The site addressed here on ThiS, a thiamine biosynthesis protein from Kocuria, posed a mixed chemical problem. Aliphatic side chains from a helix and neighboring strands lay among charged and polar groups, so a binder had to cover nonpolar surface without leaving buried polar atoms unpaired. All structures and binding effects described here were inferred by computation, not observed.

Target sequence: MTTDPTTTPPAPSPGPGTSSTPTATVNGSPVPVREGLTLRDMVSELTGRELTARGTSADGAPLGIAVAVDDAVVPRSLWATTPVTAGQGVEIVTAVQGG

Starting nanobody (VHH) sequence: EVQLVESGGGLVQPGGSLRLSCAASGFSISSHYRIHWVRRAPGKGEELVARIVPFIGYTYYADSVKGRFTISADISKNTAYLQMNSLRVEDTAVYYCARSPFGSPGGYYIGGFDHWGQGTLVTVSS

In silico complex, binder last:
């Protein structure tokens, strides 16, 4: 009996650590990144919140988070213009809530 | 196989409390997935109730439940929870646990949720 191996083009031939999907580290976990990904896009995609160009919530509710890239805090107004590239370290922390 | 199994629904009087559980299998809730609670009330469409992204510690609540409901996760049990306090008659609904992966449309796009539980009924009635 011949059992075909489960192969699909394009199968990931290299090991998981060399996948074709580049990653950044977010709070210690690998997260896929893509060409043109900004910090605003990443925060929006991780949280599921729709964000304006200035990084505020489109529904007006506070996000309650702060973000640093490679140990540098990135102000919310710069999220839309801050690229996130493979190998970067992103830290997301709970900000003090405003009432 | 990815599965989400809700439990904890029941009949409760106004002002009471319930805790719903969403046991996940086939994936880790600490990976890059968002876990949601969605409810469907009679005569209403689907309403996003709460969302958690455990690996970044992020939570979100609909205005209708803020201050009354708390979403949480226990990564060691691979389970998300919805603590519902100060329940009202309008909270009566079938509550579903659902998942969306990183990179899918977020926010209010319930159609982007790729796996759903069977639902658990919560009835708030005097």
């Amino acid at each position: 009996m011949t059992t075909d191996p489960t192969t699909t083009p394009p199968a990931p031939s290299p090991g998981p650590g060399t996948s074709s999907t580049p990653t950044a580290t977010v709070n210690g976990s690998p997260v896929p990144v893509r060409e043109g990904l900004t910090l605003r896009d990443m925060v929006s995609e991780l949280t599921g919140r729709e964000l304006t160009a200035r990084g505020t919530s489109a529904d007006g509710a506070p996000l309650g988070i702060a973000v640093a890239v490679d140990d540098a805090v990135v102000p919310r107004s710069l999220w839309a213009t801050t690229p996130v590239t493979a190998g970067q370290g992103v830290e997301i922390v709970t900000a003090v809530q405003g009432g | 196989e990815v599965q989400l199994v809700e439990s904890g629904g029941g009949l409760v009087q106004p002002g009471g409390s319930l805790r719903l559980s969403c046991a996940a299998s086939g994936f880790s809730i600490s990976s890059h997935y968002r876990i949601h609670w969605v409810r469907r009330a009679p005569g209403k469409g689907e309403e996003l109730v709460a969302r958690i992204v455990p690996f970044i510690g992020y939570t979100y609540y609909a205005d209708s439940v803020k201050g009354r409901f708390t979403i949480s996760a226990d990564i060691s049990k691979n389970t998300a929870y919805l603590q519902m306090n100060s329940l009202r008659v309008e909270d009566t609904a079938v509550y579903y646990c659902a998942r969306s992966p990183f990179g899918s449309p977020g926010g209010y796009y319930i159609g982007g949720f790729d796996h759903w539980g069977q639902g658990t009924l919560v009835t708030v009635s005097s």

Residues were numbered sequentially along each chain, not by an antibody scheme. Every substitution was made in the binder, and each trial was compared with the incumbent, the best design up to that point.

## Trial 1

Arg34Tyr replaced a CDR1 arginine that hydrogen-bonded to the backbone of target Glu45 and lay against Gly48. The variant scored below the starting design, which remained the incumbent. It could not be placed reliably on the target, possibly because a rigid phenol could not reproduce the hydrogen bonding of a flexible arginine.

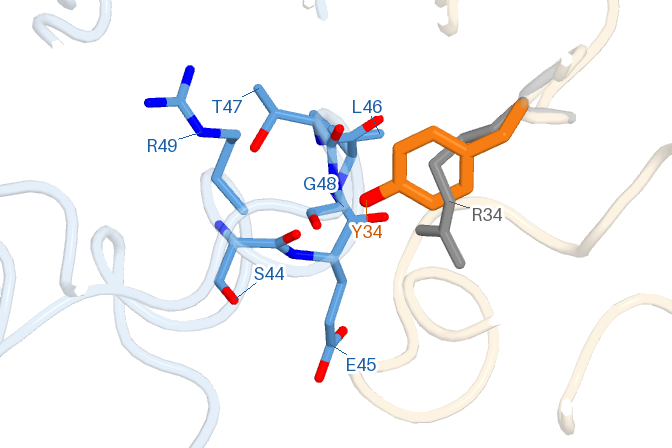
Arg34Tyr overlaid on the earlier pose beside target Glu45 and Gly48, with the old side chain gray, the new one orange and target residues blue. Dashes in these pictures mark polar contacts in a single prediction; the discussion ignores those that don't recur across predictions.

## Trial 2

In Ser31Gly + Gly103Phe + Tyr109Ser, the CDR1 serine had no stable contact, while Gly103 and Tyr109 of CDR3 grazed target Glu45 and Glu50, respectively. Predicted binding was improved, and all three substitutions were carried forward.

Phe103 packed against target Val31 and Glu45 and made a backbone hydrogen bond to the latter; Gly31 and Ser109 had no persistent partner. Binder His32 gained contacts with target Ser29 and Val31, binder Arg34 formed a salt bridge with Glu45, and binder Phe55 lost Val31. Burial of the new ring was a plausible cause, although it was not tested alone.

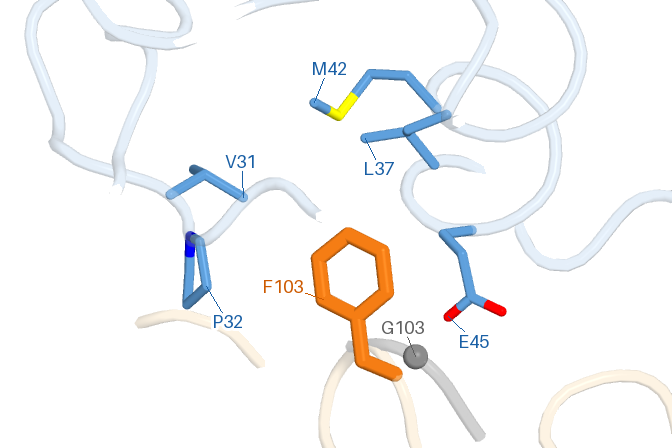
Gly103Phe beside target Val31, Met42 and Glu45.

## Trial 3

Val53Ile enlarged a CDR2 residue in marginal contact with target Leu46. Predicted binding was sharply reduced, and no dependable complex emerged. So light a contact did not explain the loss, though the extra carbon may have crowded the loop.

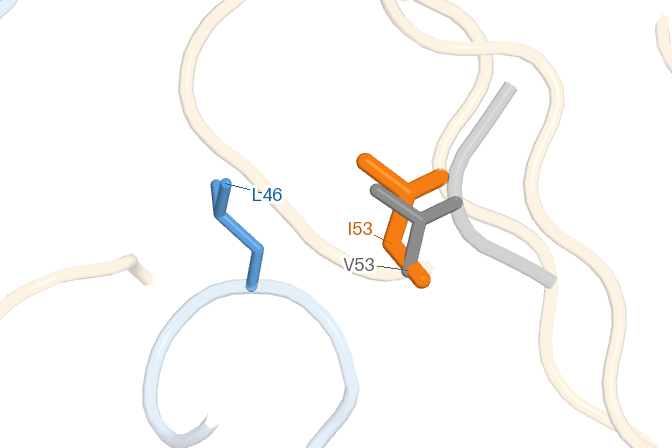
Val53Ile beside target Leu46.

## Trial 4

Arg34Lys + Ile56Val + Gly57Leu altered the arginine paired with target Glu45, a CDR2 isoleucine resting on target Leu46 and Ile92, and a glycine brushing target Thr94. The variant was far inferior by the score and lacked a credible binding mode. Shortening two contact residues and stiffening the loop could each have contributed.

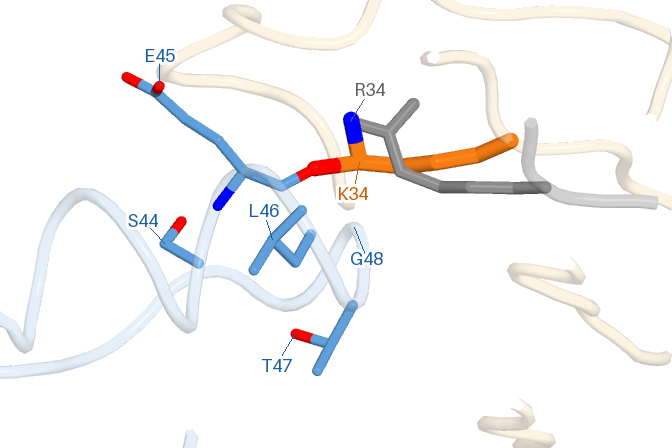
Arg34Lys beside target Ser44 through Gly48.

## Trial 5

His32Asn + Arg34Leu + Phe103Gly replaced the histidine engaging target Ser29 and Val31, together with two residues bonded to target Glu45. The combination was predicted to be very harmful. No reliable placement was found, perhaps because aromatic packing and a charge pair were removed together.

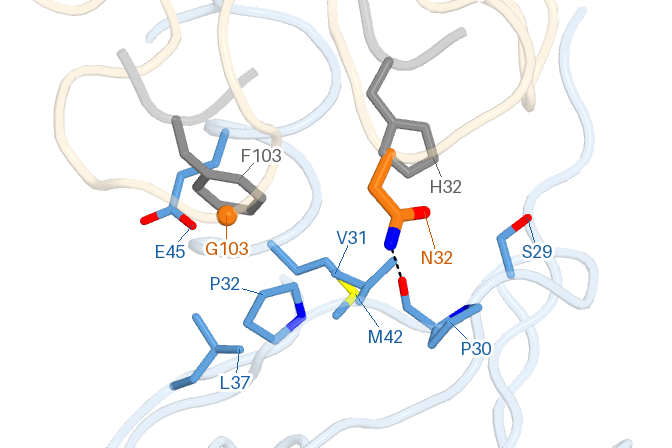
His32Asn and Phe103Gly with target Ser29, Val31 and Glu45.

## Trial 6

Arg51Asn shortened a CDR2 residue that hydrogen-bonded to the target backbone at Thr47 and Gly48. It scored far below the incumbent, leaving the binding geometry uncertain. Asparagine can donate hydrogen bonds but probably lacked the reach to serve these carbonyls.

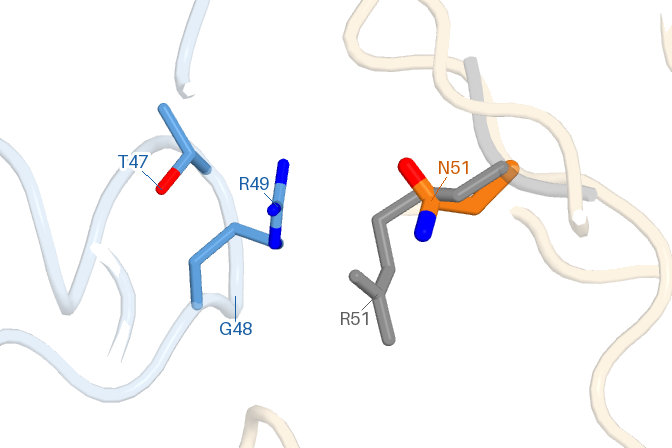
Arg51Asn beside target Thr47, Gly48 and Arg49.

## Trial 7

Phe55Tyr added a hydroxyl to a CDR2 ring lying against target Val26, Ser29 and Leu46. The substitution was expected to hurt. Tyr55 kept its contact with Val26 and bonded to that residue's backbone, but lost Ser29 and Leu46. The new bond apparently did not repay the lost packing and the cost of desolvating a hydroxyl.

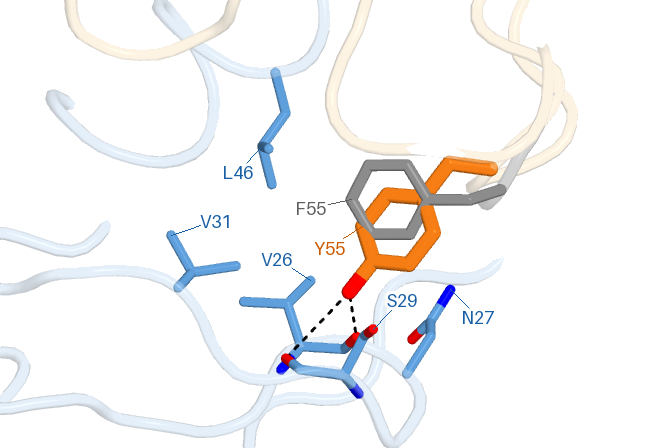
Phe55Tyr among target Val26, Ser29 and Leu46.

## Trial 8

Phe102Leu exchanged a CDR3 ring resting on target Leu46 for a smaller, branched side chain. The variant was superior by the score and became the incumbent.

Leu102 contacted both target Glu45 and Leu46, and the binder shifted. Its Val53 settled against Leu46, and its His32 traded earlier contacts for packing against target Ser29 and a hydrogen bond to the Val26 backbone. The salt bridge from binder Arg34 was lost. Leucine may have allowed a closer nonpolar fit that outweighed this charge pair.

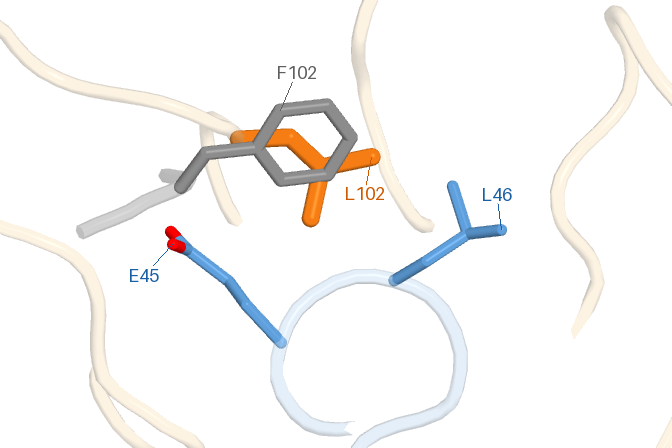
Phe102Leu beside target Glu45 and Leu46.

## Trial 9

Leu102Phe + Phe103Gly + Ser109Tyr restored the original CDR3. Leu102 had contacted target Glu45 and Leu46, Ser109 had grazed Glu45, and Phe103 by then covered target Val26, Val31, Met42 and Leu46. Predicted binding was reduced. The binder shifted again, with Phe102 against Leu46, Gly103 scarcely reaching Glu45 and Tyr109 unengaged. Uncovering the hydrophobic patch probably contributed.

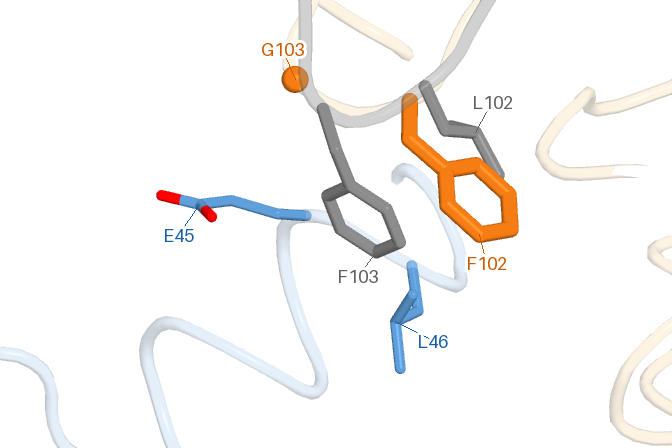
Phe103Gly and Leu102Phe near target Glu45 and Leu46, with the old binder overlaid on the new pose.

## Trial 10

Gly106Ser modified a CDR3 residue that lightly touched the target's own Arg34. Predicted binding was essentially unchanged, and the incumbent was kept. Ser106 made no lasting contact, consistent with a peripheral position.

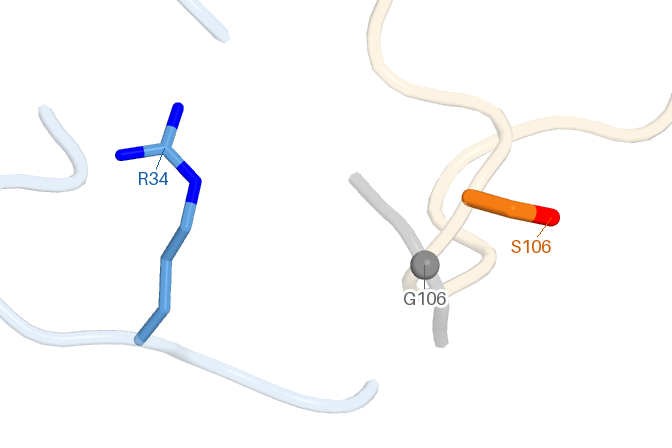
Gly106Ser near target Arg34.

## Trial 11

Pro101Asn replaced a CDR3 proline in glancing contact with target Glu45. This was expected to hurt severely, and the variant had no well-defined placement. Direct contacts offered little explanation; the proline ring may have held the loop in a shape that presented binder Leu102 and Phe103.

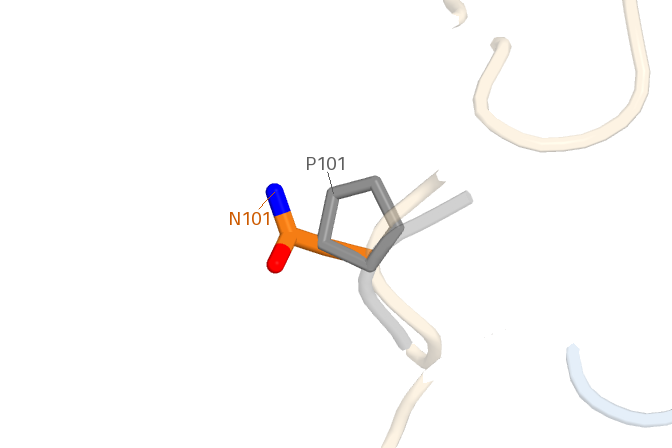
Pro101Asn, with no target residue near enough to be drawn.

## Trial 12

His32Asn + Arg34Leu + Gly106Asp changed the CDR1 residues bonded to the target backbone at Val26 and Glu45, plus the glycine near target Arg34. The result scored far below the incumbent and yielded no trustworthy complex. Disruption of the CDR1 hydrogen bonds was a likely cause, but an effect of the added charge could not be excluded.

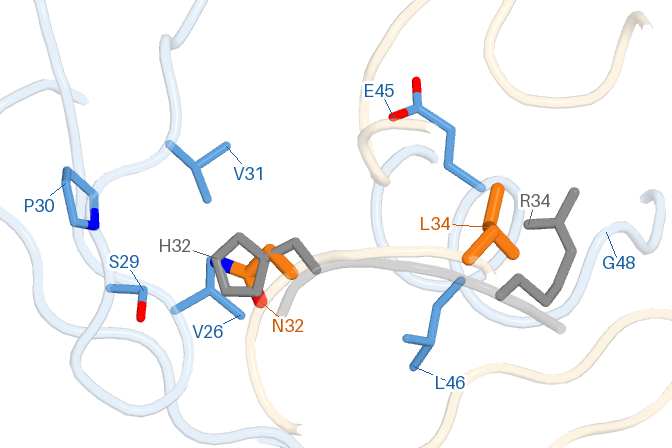
His32Asn and Arg34Leu with target Val26, Ser29 and Glu45.

## Trial 13

Ile56Leu + Tyr58His + Tyr108Pro spanned CDR2 and CDR3. Ile56 had contacted target Leu46 and Ile92, and Tyr58 had lain against target Thr47 and Ile65 while bonding to Arg49. Tyr108 had bonded to the backbone of target Pro32 and covered Leu37, Met42 and Glu45. The set was predicted to be harmful.

Leu56 added contacts with target Val93 and Thr94, including a backbone hydrogen bond, but His58 retained only Thr47 and Pro108 only Glu45. Losses at the two tyrosines seemingly outweighed that gain.

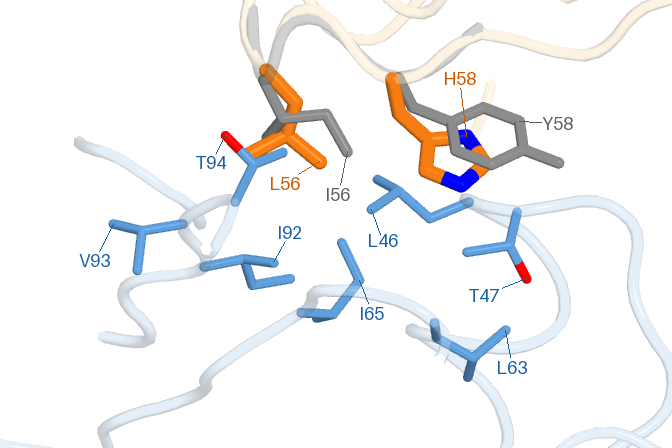
Ile56Leu and Tyr58His near target Thr47, Ile65, Ile92 and Thr94, with the old binder overlaid on the new pose.

## Trial 14

Ile110Tyr placed an aromatic ring where CDR3 met target Gly48, Arg49 and Glu50. It was predicted to be harmless but offered no advantage and was not retained. Tyr110 merely skimmed target Glu45, suggesting that the isoleucine's contacts were dispensable.

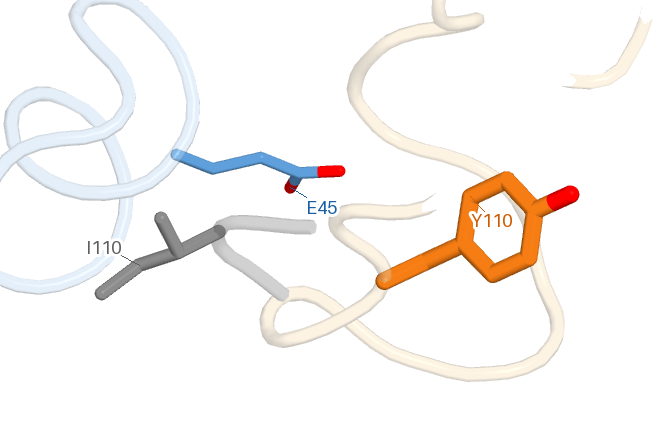
Ile110Tyr near target Glu45, with the old binder overlaid on the new pose.

## Trial 15

Ile110Gln put a polar amide in place of the same isoleucine beside target Gly48 through Glu50. The variant scored about level with the incumbent, which stood. Gln110 found no stable partner, while binder Phe103 gained contact with target Glu45. Tolerance of both replacements implied that position 110 contributed little.

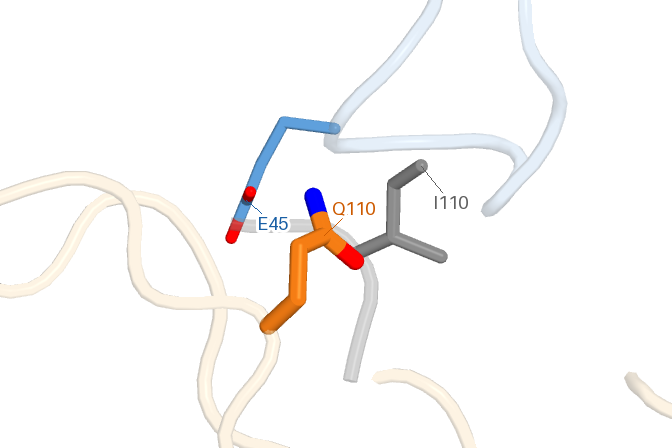
Ile110Gln near target Glu45, with the old binder overlaid on the new pose.

## Trial 16

Ser104Arg + Pro105Ala + Gly107Ser remodeled a stretch of CDR3 that only brushed target Pro32, Arg34 and Glu45. The variant scored above the incumbent and replaced it. Arg104 and Ala105 still only grazed Pro32, as Ser107 did Glu45, although binder Arg34 gained packing against target Thr47. These contacts did not clearly explain the gain, which may have reflected loop conformation and could not be assigned to one substitution.

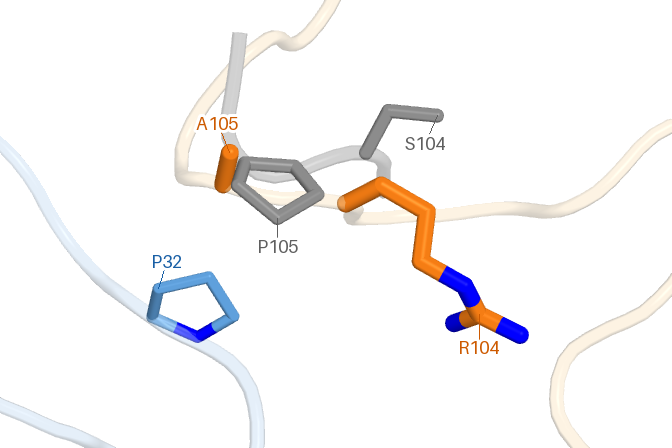
Pro105Ala and Ser104Arg near target Pro32.

## Trial 17

Gly31Ser + Phe103Gly + Ser109Tyr returned three positions to their starting residues. Gly31 had no persistent contact, Phe103 covered target Val26, Val31, Met42 and Leu46, and Ser109 skimmed target Glu45. Predicted binding was greatly reduced.

Gly103 hardly reached Glu45, and neither Ser31 nor Tyr109 engaged the target. The binder moved, and its His32 exchanged the hydrogen bond to Val26 for bonds to target Ser29 and Pro30. Removal of the ring was the most plausible cause, though again not isolated.

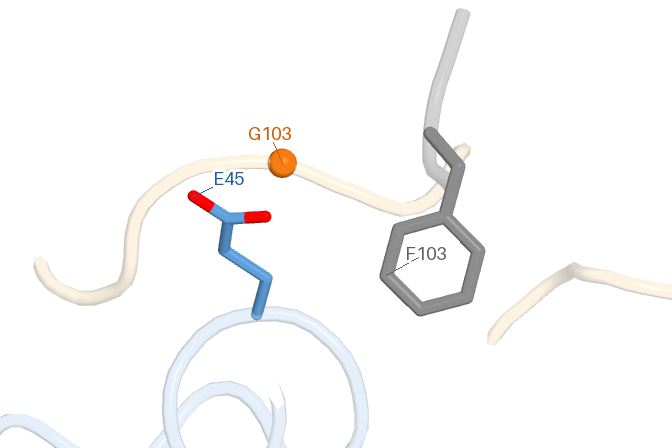
Phe103Gly near target Glu45, with the old binder overlaid on the new pose.

## Trial 18

Arg34Lys + Ile56Trp + Phe103Met changed the arginine bonded to the target backbone at Glu45 and Leu46, the isoleucine against target Leu46, Ile92 and Thr94, and the ring over the hydrophobic patch. By the score it was markedly inferior, and no convincing complex was obtained. Tryptophan may have been too bulky, and lysine and methionine may have been incomplete substitutes.

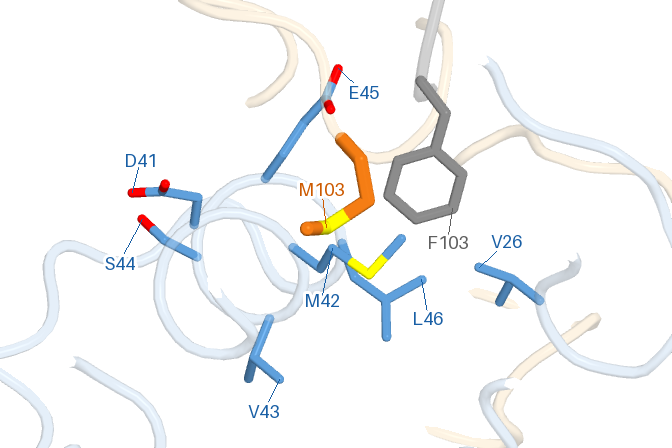
Phe103Met overlaid on the earlier pose near target Val26, Met42 and Leu46.

## Trial 19

Arg34Lys + Phe55Ser + Ser109Glu altered the same backbone-bonded arginine, the ring against target Val26, Asn27 and Leu46, and the serine grazing target Glu45. The combination was predicted to be strongly harmful.

Lys34 kept the bond to the Glu45 backbone but lost target Leu46 and Thr47. Ser55 made no stable contact, Glu109 remained marginally in touch with the like-charged Glu45, and binder His32 lost its bond to Val26. Weaker packing and fewer hydrogen bonds probably acted together.

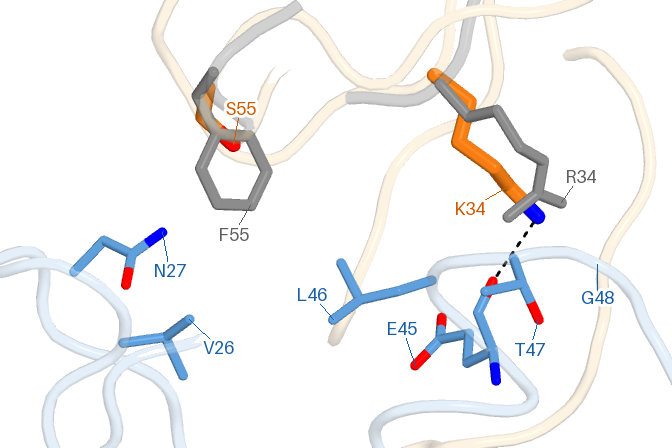
Arg34Lys and Phe55Ser with target Val26, Glu45, Leu46 and Thr47.

## Final design and preferences of the site

The best design was that of trial 16, carrying Ser31Gly + Phe102Leu + Gly103Phe + Ser104Arg + Pro105Ala + Gly107Ser + Tyr109Ser. It scored far above the start, and its interface was predicted with moderate confidence.

Final sequence: EVQLVESGGGLVQPGGSLRLSCAASGFSISGHYRIHWVRRAPGKGEELVARIVPFIGYTYYADSVKGRFTISADISKNTAYLQMNSLRVEDTAVYYCARSPLFRAGSYSIGGFDHWGQGTLVTVSS

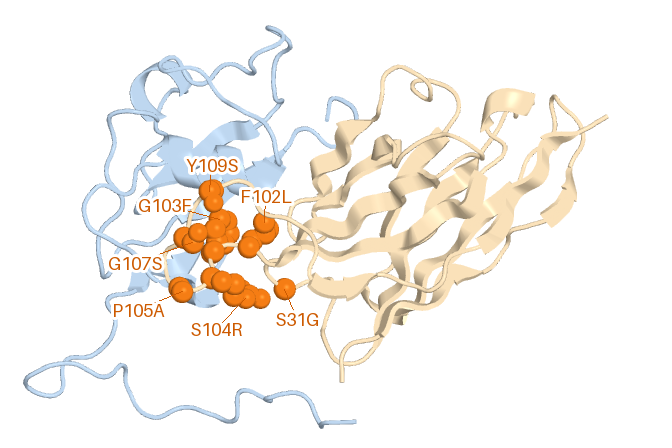
The final complex, with the target pale blue, the binder pale orange and side chains differing from the start shown as orange spheres.

The predictions favored nonpolar coverage of target Leu46 and its surroundings. In the binder, this meant a phenyl ring at 103 reaching target Val26, Val31 and Met42, leucine over phenylalanine at 102, phenylalanine over tyrosine at 55, and valine over isoleucine at 53. Binder Ile56 extended the coverage to target Ile92, while tyrosines at 58, 60 and 108 lined the margins.

The favored polar contacts were mainly to the target backbone: from binder His32 to Val26, from binder Arg34 to Glu45 and Leu46, and from binder Arg51 to Thr47 and Gly48. Single substitutions supported keeping both arginines, whereas the evidence for His32, Ile56, Tyr58, Phe103 and Tyr108 came from contacts and combined changes, and Tyr60 was never varied.

Binder positions 106 and 110 tolerated the single substitutions tried. The predictions disfavored shortening the backbone-binding arginines, replacing Pro101 with asparagine, stripping aromatic rings from the hydrophobic patch, and adding bulk at 53 or polarity at 55.